A histidine on a surface helix formed the landmark of this site on 2-aminoethylphosphonate--pyruvate transaminase, offering a ring that could both meet nonpolar side chains and make hydrogen bonds. The binder was a 78-residue miniprotein. All structures and mutation effects were computed, not measured in experiments.

Target sequence: MSTYKLLTPGPLTVSDSVRAAMDFDHCTWDDEYKQITQDIRQGILDIAQVVDQDYTCVLVQGSGTYGVEALIDTMVSPDDCLMVIRNGVYGDRIKEIADYAKLNVVDCPVAIDQVPDLDQIDQLLIENPQITHVIAVHSETTTGLLNPIEAIADRVKAHDKIFFADTISSFGGIPIDFTNIDGFVGSSNKCIQGVPGFAIVVVKRDLLADRAHNASTLSLDLYGQNQTLDQDHGKWRFTSPTHSVVAFNQALKEFKEEGGVTARHQRYAKNQEILSQGLKALGFKTFIPDLYQGPIITTFLYPEDRDISFQDMYDYIKSRGYVIYPGKLTDIDTFRIGNIGEIYPEDMEKVIAIMKEYLEGK

Starting binder: MRRRRPLEDIPLREDAAREVYEERGGKGILSPRIFERVLERLRASGSFEEFYDAVLSDSSLPYLNWNFLKELARYGRR

In silico complex, binder last:
């Protein structure tokens, strides 16, 4: 049985110590476990550079999508109107969530390889004064495109609207100015480098207080979940994923030891630079214009002079210790390589060397 | 494979860098205030590597792709 490192957008390859932290069964009622939960909530706020008096961190069982749905279900009422900015599968999923909830929606579709036009956002807000909330995805891992959420947030706040950001694939791995972001979503298995198990939802306390009775589901009600976490000093309202929680606590310690967002961002950015340069030198092209290309995952086009099967290439690279990811585009043959997790510049150099060997006909 | 440094250090030109911001899409992703901070890093740097590292280590800046930063610095050398 060979092992491999994940070059995927999450779940990620985690450290041995993060994985090892799960080797104990914690009691959810125990004060030490409750304190781990509170340490995680405070650690998230510290990373975001917001204070507990203004924002609360609510932990929700499930994947990042559960966090996005909890945010929308709790914070957007049938009398509100949500503008959804979407240029990929994860933006599309936000639209689907809003449609399932039967919310009033103003759609803002954007081409899959472009960022939103900031002047068009202004125009949509002027033309649709009924809009109360706007949401956008930061790192669209469909393609690797990075949306300018701070610039978008500034336009939204200039119109006195609430702005939410899906930062699931970016939080902890990219510096974010949360000044004009009223709520955001993260996940336990992304750039903080924990394992799958829970979503992270951070929202302004005064906005959440206004939503005590709005959620349409028991399990995704952020208001009720927050009350229990606060009042019972880190007790989750429903059974928590204890193994994932303690793994994430260890991941936060390692995050701080690396140097926080600044250091992790530098590593991810250097990884993407090395990978992109190396594969371009081998004849590959990137799908996303460099202006919009983020440091999390890269979509590559195949060289025009090659007939490459993705499955054949995947199997070759896997046999040499790395797993890459399929493309999400239907009309163009592509593949994706993520560069986050316990992944370092030397891993990028190894992947480039493996790809070179593959192309040379072996 | 290692990233190769450009073969030559060419002096940086701020006015050509502003053209990238104003005419080549920079306005679509950066506020004027954030762009001026990027220019401060460019002004203070004697090479592209110093510029890139300065931008990456400044947590007040959003992520900017190294190829975009390379083009920003490159236009400043015309």
């Amino acid at each position: 049985m060979s092992t491999y490192k994940l070059l995927t957008p999450g779940p990620l390859t985690v450290s041995d110590s993060v994985r090892a932290a799960m080797d104990f069964d914690h009691c959810t009622w125990d004060d030490e476990y409750k304190q781990i939960t509170q340490d995680i909530r405070q650690g998230i706020l510290d990373i975001a550079q917001v204070v507990d008096q203004d924002y609360t961190c609510v932990l929700v069982q499930g994947s990042g999508t559960y966090g996005v749905e909890a945010l929308i279900d709790t914070m957007v009422s049938p009398d509100d109107c949500l503008m959804v900015i979407r240029n990929g599968v994860y933006g599309d999923r936000i639209k689907e969530i809003a449609d399932y909830a039967k919310l009033n929606v103003v759609d803002c579709p954007v081409a899959i390889d472009q960022v939103p036009d900031l002047d068009q956002i202004d125009q949509l807000l002027i033309e649709n004064p009924q809009i109360t909330h706007v949401i956008a995805v930061h790192s669209e891992t469909t393609t690797g495109l990075l949306n300018p959420i701070e610039a978008i947030a500034d336009r939204v706040k200039a119109h006195d609207k609430i702005f939410f950001a899906d930062t699931i694939s970016s939080f902890g791995g990219i510096p974010i100015d949360f000044t004009n972001i009223d709520g955001f979503v993260g996940s336990s298995n992304k750039c903080i480098q924990g394992v799958p198990g829970f979503a992270i939802v951070v929202v302004k306390r005064d906005l959440l207080a206004d939503r005590a009775h709005n959620a349409s589901t028991l399990s995704l009600d952020l208001y009720g979940q927050n009350q229990t976490l606060d009042q019972d000093h880190g007790k989750w309202r429903f059974t928590s994923p204890t193994h994932s929680v303690v793994a994430f606590n260890q991941a936060l310690k390692e995050f701080k030891e690396e140097g926080g967002v600044t250091a992790r961002h530098q590593r991810y950015a250097k990884n993407q630079e090395i990978l992109s340069q190396g594969l371009k030198a081998l004849g590959f092209k990137t799908f996303i214009p460099d202006l919009y290309q983020g440091p999390i995952i890269t979509t590559f086009l195949y060289p025009e002079d090659r007939d490459i099967s993705f499955q054949d290439m995947y199997d070759y690279i896997k046999s040499r210790g790395y797993v890459i990811y399929p493309g999400k585009l239907t009309d163009i043959d592509t593949f994706r390589i993520g560069n986050i997790g316990e992944i370092y510049p030397e891993d990028m150099e190894k992947v480039i060397a493996i790809m070179k060997e593959y192309l040379e006909g072996k | 494979m290692r990233r190769r440094r450009p073969l030559e250090d060419i002096p940086l030109r701020e006015d050509a860098a502003r053209e990238v911001y104003e005419e080549r899409g920079g306005k679509g992703i950066l506020s004027p205030r954030i762009f001026e901070r990027v220019l401060e890093r460019l002004r203070a740097s004697g090479s592209f590597e110093e510029f890139y590292d300065a931008v990456l280590s400044d947590s007040s800046l959003p992520y900017l792709n190294w190829n975009f930063l390379k083009e920003l610095a490159r236009y400043g050398r015309r």

That histidine, target H265, lay against binder L56 and Y63 in the starting model. Elsewhere, binder I29 and F68 rested on target L291, and binder D53 formed a salt bridge with target K270. Each variant was made from the incumbent, the best design so far, and compared with it.

## Variant 1: S57N and N67R

According to the structural model, S57N with N67R decreased binding to the target. Binder S57, on helix 3, had only grazed target T262 and Q266, while N67, on helix 4, had hydrogen-bonded to target D290. Arginine might seem a natural partner for that aspartate, but its longer reach may have spoiled the geometry. The variant could not be placed reliably on the target, so neither mutation could be singled out. The starting design remained the incumbent.

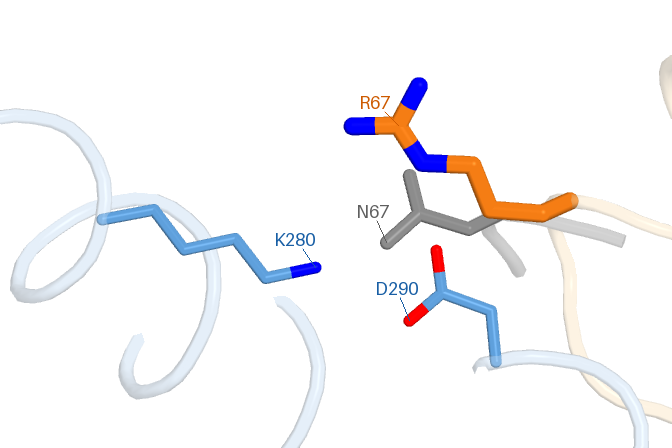
N67R near target K280 and D290, with the old side chain in gray, the new one in orange and target residues in blue. The close-ups each come from a single predicted structure, whose polar contacts are dashed; only those that persist from model to model count as bonds in the text.

## Variant 2: R3M and G25S

Predicted binding to the target under R3M and G25S was severely impaired. Both sat in binder loops, where R3 had no lasting target contact and G25 only brushed target L291. No dependable complex emerged, and such sparse contacts did not explain so large a loss. One possibility was that the loop needed the backbone freedom of glycine. Neither mutation was kept.

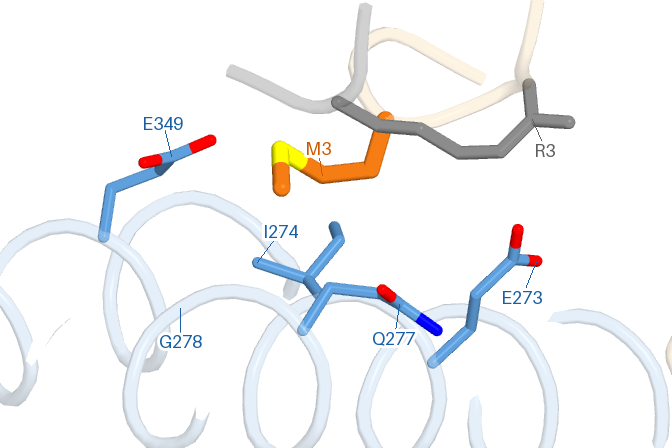
R3M, shown with target E273, I274, Q277, G278 and E349.

## Variant 3: N67K and F68V

Binding after N67K and F68V was predicted to be much weaker. These neighbours on binder helix 4 had held adjacent target residues, N67 bonding to D290 and F68 lying against L291. Valine is shorter than phenylalanine and less comfortable in a helix, and lysine cannot reproduce the bonding pattern of an amide. Either could have mattered, but the model gave no trustworthy arrangement to inspect. The pair was dropped.

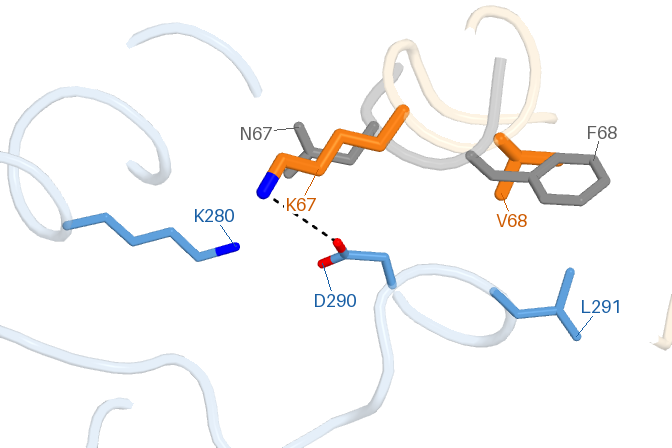
N67K and F68V beside target K280, D290 and L291.

## Variant 4: P6A, L56F and S59P

In the model, P6A, L56F and S59P together reduced binding. Binder L56, on helix 3, had rested against target H265, Q266, A269 and K270. Of the two binder loop residues, P6 had no stable contact and S59 lightly touched target P175 and T262. Removing one proline and adding another may have altered the loop shapes, though with the binder's placement uncertain, the effect of each mutation stayed unknown. The incumbent stood.

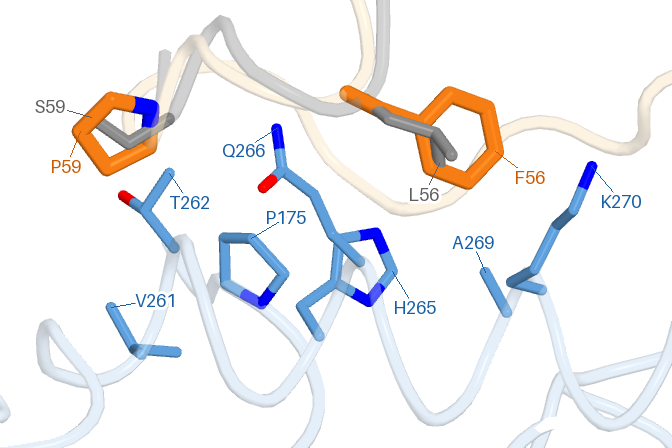
L56F and S59P among target P175, V261, T262, H265, Q266, A269 and K270.

## Variant 5: L61A and N67H

Computed binding under L61A and N67H was impaired. Binder loop position 61 stayed at the fringe of target P175, while H67 gave up the hydrogen bond to target D290, meeting L291 and bonding to the backbone of Q293 instead. The whole binder shifted: its S31 gained contact with target A151 and D154, but its I29 left P148, its L56 left H265 and its D53 lost the salt bridge. The gains apparently did not cover the losses, and the variant was discarded.

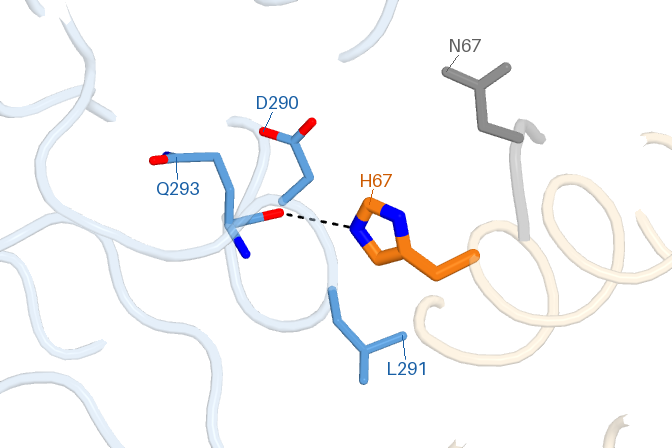
N67H with target D290, L291 and Q293, the old binder overlaid on the new pose.

## Variant 6: G25V and Y63W

Modelled binding after G25V and Y63W was far weaker. Binder Y63, on helix 4, had nestled among target L146, H265, A269, G294 and P295, a space that may not have accommodated the larger ring system of tryptophan. However, the binder's loop glycine near target L291 was also replaced, as in variant 2, making it an equally plausible cause. No convincing complex was found, and neither mutation advanced.

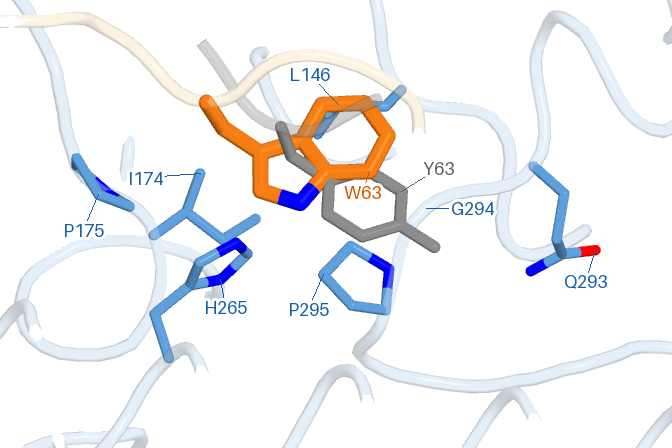
Y63W amid target L146, I174, P175, H265, Q293, G294 and P295.

## Variant 7: R3S and N65K

According to the structural model, R3S with N65K left binding essentially unaffected. Binder position 3 still made no persistent contact, and K65, on helix 4, lost the contact that asparagine had made with target D290. The binder moved much as in variant 5, gaining the hydrogen bond from its S31 to target D154 and losing the salt bridge to target K270. Here the exchange seemed roughly even, and the incumbent was retained.

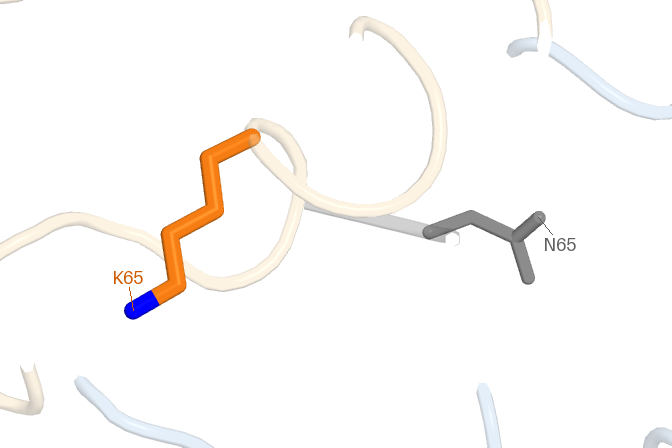
N65K with the old binder overlaid on the new pose and no target residue near enough to draw.

## Variant 8: D53Y and W66L

Binding to the target under D53Y and W66L was predicted to be greatly impaired. Tyrosine removed the charge on binder helix 3 that had paired with target K270, and leucine replaced the broad helix 4 ring that had covered target E273 and Q277. The variant had no reliable docked position. Variant 7 had lost the same salt bridge at no clear net cost, so that loss alone was probably not the whole explanation. Both mutations were rejected.

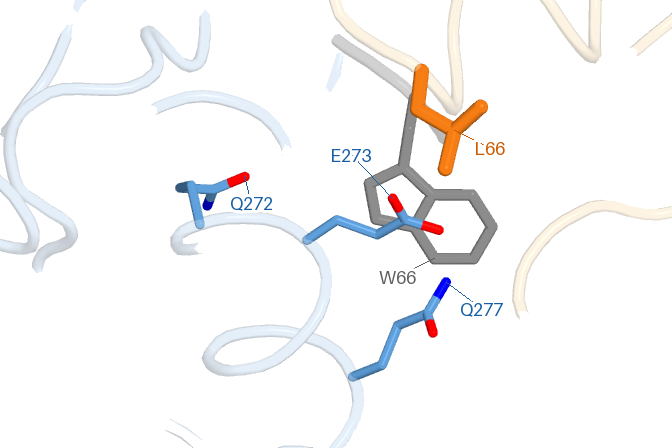
W66L next to target Q272, E273 and Q277.

## Variant 9: M1R, R3H and N67Y

Expected binding after M1R, R3H and N67Y was weaker. The binder's N-terminal loop made at most glancing contacts, before or after. Y67 lay against target D290 and L291 but lacked the hydrogen bond of asparagine, suggesting that bulk was a poor substitute for polar pairing here. The binder also shifted, bringing its S31 and R33 to target D154 while pulling its I29 off P148 and Y292. The starting design stayed in place.

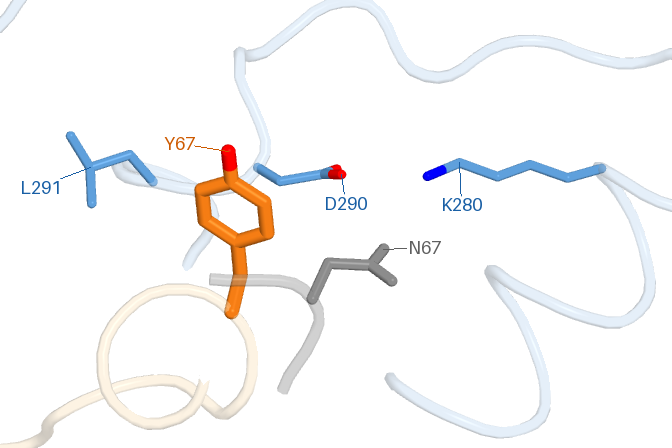
N67Y alongside target K280, D290 and L291.

## Variant 10: L56F and S59I

The model indicated that L56F with S59I increased binding to the target. Binder F56 lay against target H265, Q266 and A269, and its backbone hydrogen-bonded to H265. I59 pressed against target Q49, V261 and T262, where serine had hardly reached the surface. Both larger nonpolar side chains plausibly improved the fit, though their contributions were not separated.

The binder again shifted, its S31 bonding to target D154 and its D53 leaving K270. Similar movements had accompanied weaker and unchanged predictions, so the shift alone was no sign of progress. L56F had also appeared in variant 4, a reminder that a mutation should not be judged by one combination. This variant became the incumbent.

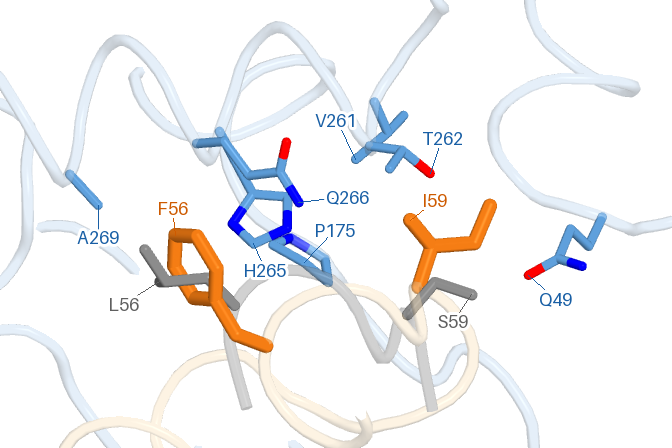
L56F and S59I with target Q49, P175, V261, T262, H265, Q266 and A269.

## Variant 11: G28K, I59V and L69V

Predicted binding under G28K, I59V and L69V was improved. The smaller V59 kept target V261 and T262 and exchanged Q49 for P175, perhaps a better match for a nonpolar side chain. K28, in a binder loop, only skimmed target V115, L118, P148 and Y292, and position 69 on helix 4 had no consistent target contact in either form. Position 59 showed the clearest change, but that did not establish it as the cause. All three mutations were carried forward.

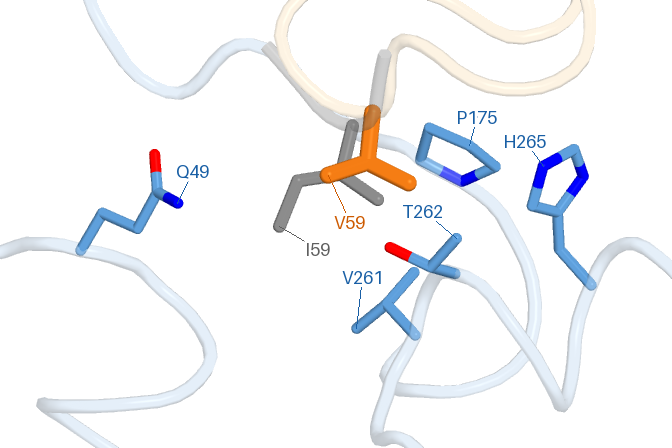
I59V near target Q49, P175, V261, T262 and H265.

## Variant 12: F56Y and E71P

Binding after F56Y and E71P was computed to be much weaker. Binder Y56 kept only faint contact with target T262, H265 and Q266, and the backbone hydrogen bond to H265 disappeared. Binder V59 lost its hold too, although S57 gained a backbone hydrogen bond with target T262. The added hydroxyl may not have fitted against the target helix. E71 had scarcely met target L291, but proline, which lacks a backbone amide hydrogen, could have distorted binder helix 4. The incumbent was unchanged.

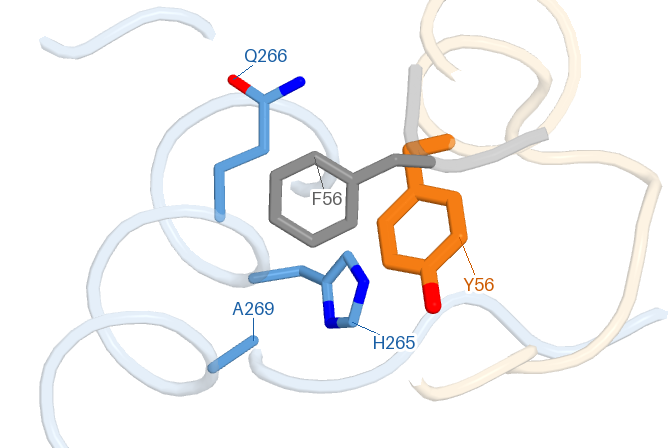
F56Y facing target H265, Q266 and A269.

## Variant 13: S57N and V59S

According to the structural model, S57N with V59S increased binding. Binder N57 preserved the hydrogen bond that S57 made to target Q266 in the incumbent. Position 59 returned to its original serine, giving up target P175 and V261 but now hydrogen-bonding to T262. With the binder repositioned, a small polar residue may have suited the threonine's hydroxyl. S57N had been part of the weaker prediction for variant 1, with a different partner mutation and background. Both mutations entered the incumbent.

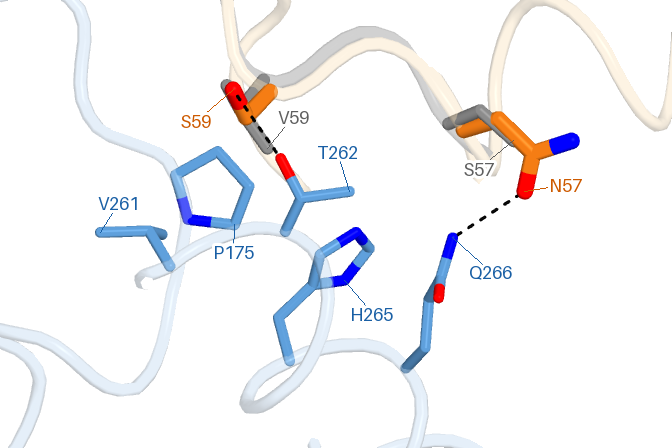
V59S and S57N with target P175, V261, T262, H265 and Q266.

## Variant 14: L61F and N67Q

Modelled binding under L61F and N67Q was impaired. Despite its size, binder F61 still only grazed target P175. In the incumbent, N67 hydrogen-bonded to the backbone of target D290, L291 and Q293 and leaned on L291. Glutamine, one methylene longer, kept the bonds to D290 and Q293 but lost its interactions with L291, suggesting that the shorter amide fitted better. The variant was not adopted.

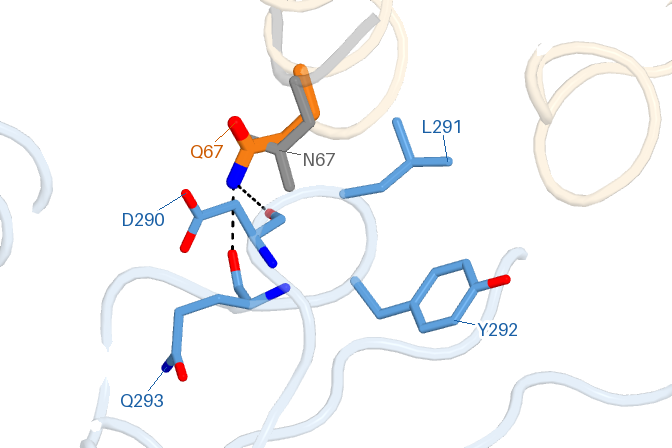
N67Q beside target D290, L291, Y292 and Q293.

## The resulting design

Variant 13 was the best overall, with far better predicted binding than the start. It differed from the starting binder by G28K, L56F, S57N and L69V.

Final binder: MRRRRPLEDIPLREDAAREVYEERGGKKILSPRIFERVLERLRASGSFEEFYDAVFNDSSLPYLNWNFVKELARYGRR

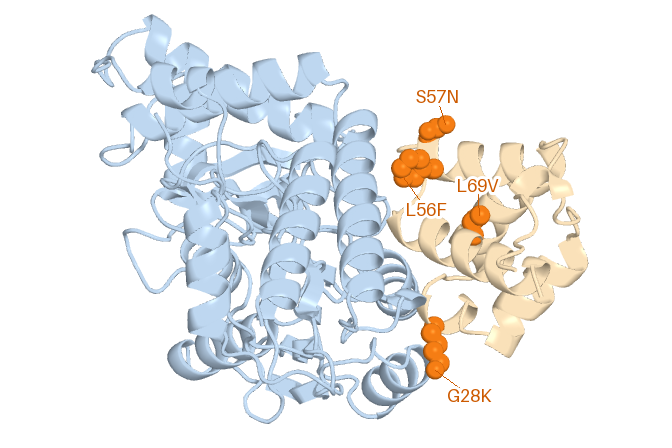
The final complex, with the target in pale blue, the binder in pale orange and side chains that differ from the start as orange spheres.

In the confidently modelled final interface, the predictions favored an aromatic centre: binder F56 against target H265, Q266 and A269, and binder Y63 among target L146, I174, P175, H265, A269 and P295. Nonpolar binder residues I29, L64 and W66 extended that surface.

Around it, they favored compact polar side chains, with binder N57 bonding to target Q266, S59 to T262, S31 to D154, and N67 to the backbone around L291. Position 59 also accepted isoleucine or valine. Binder arginines answered the target's acidic residues, R33 pairing with D154 and D177, R37 with D177, and R74 with D290.

The predictions disfavored every variant that replaced binder N67 or G25, as well as those with proline at 59 or 71, tyrosine at 56, tryptophan at 63, or D53Y with W66L. Each of these mutations came with others, so they remained cautions and not isolated effects. The most often repeated lesson was to keep a short amide at binder position 67.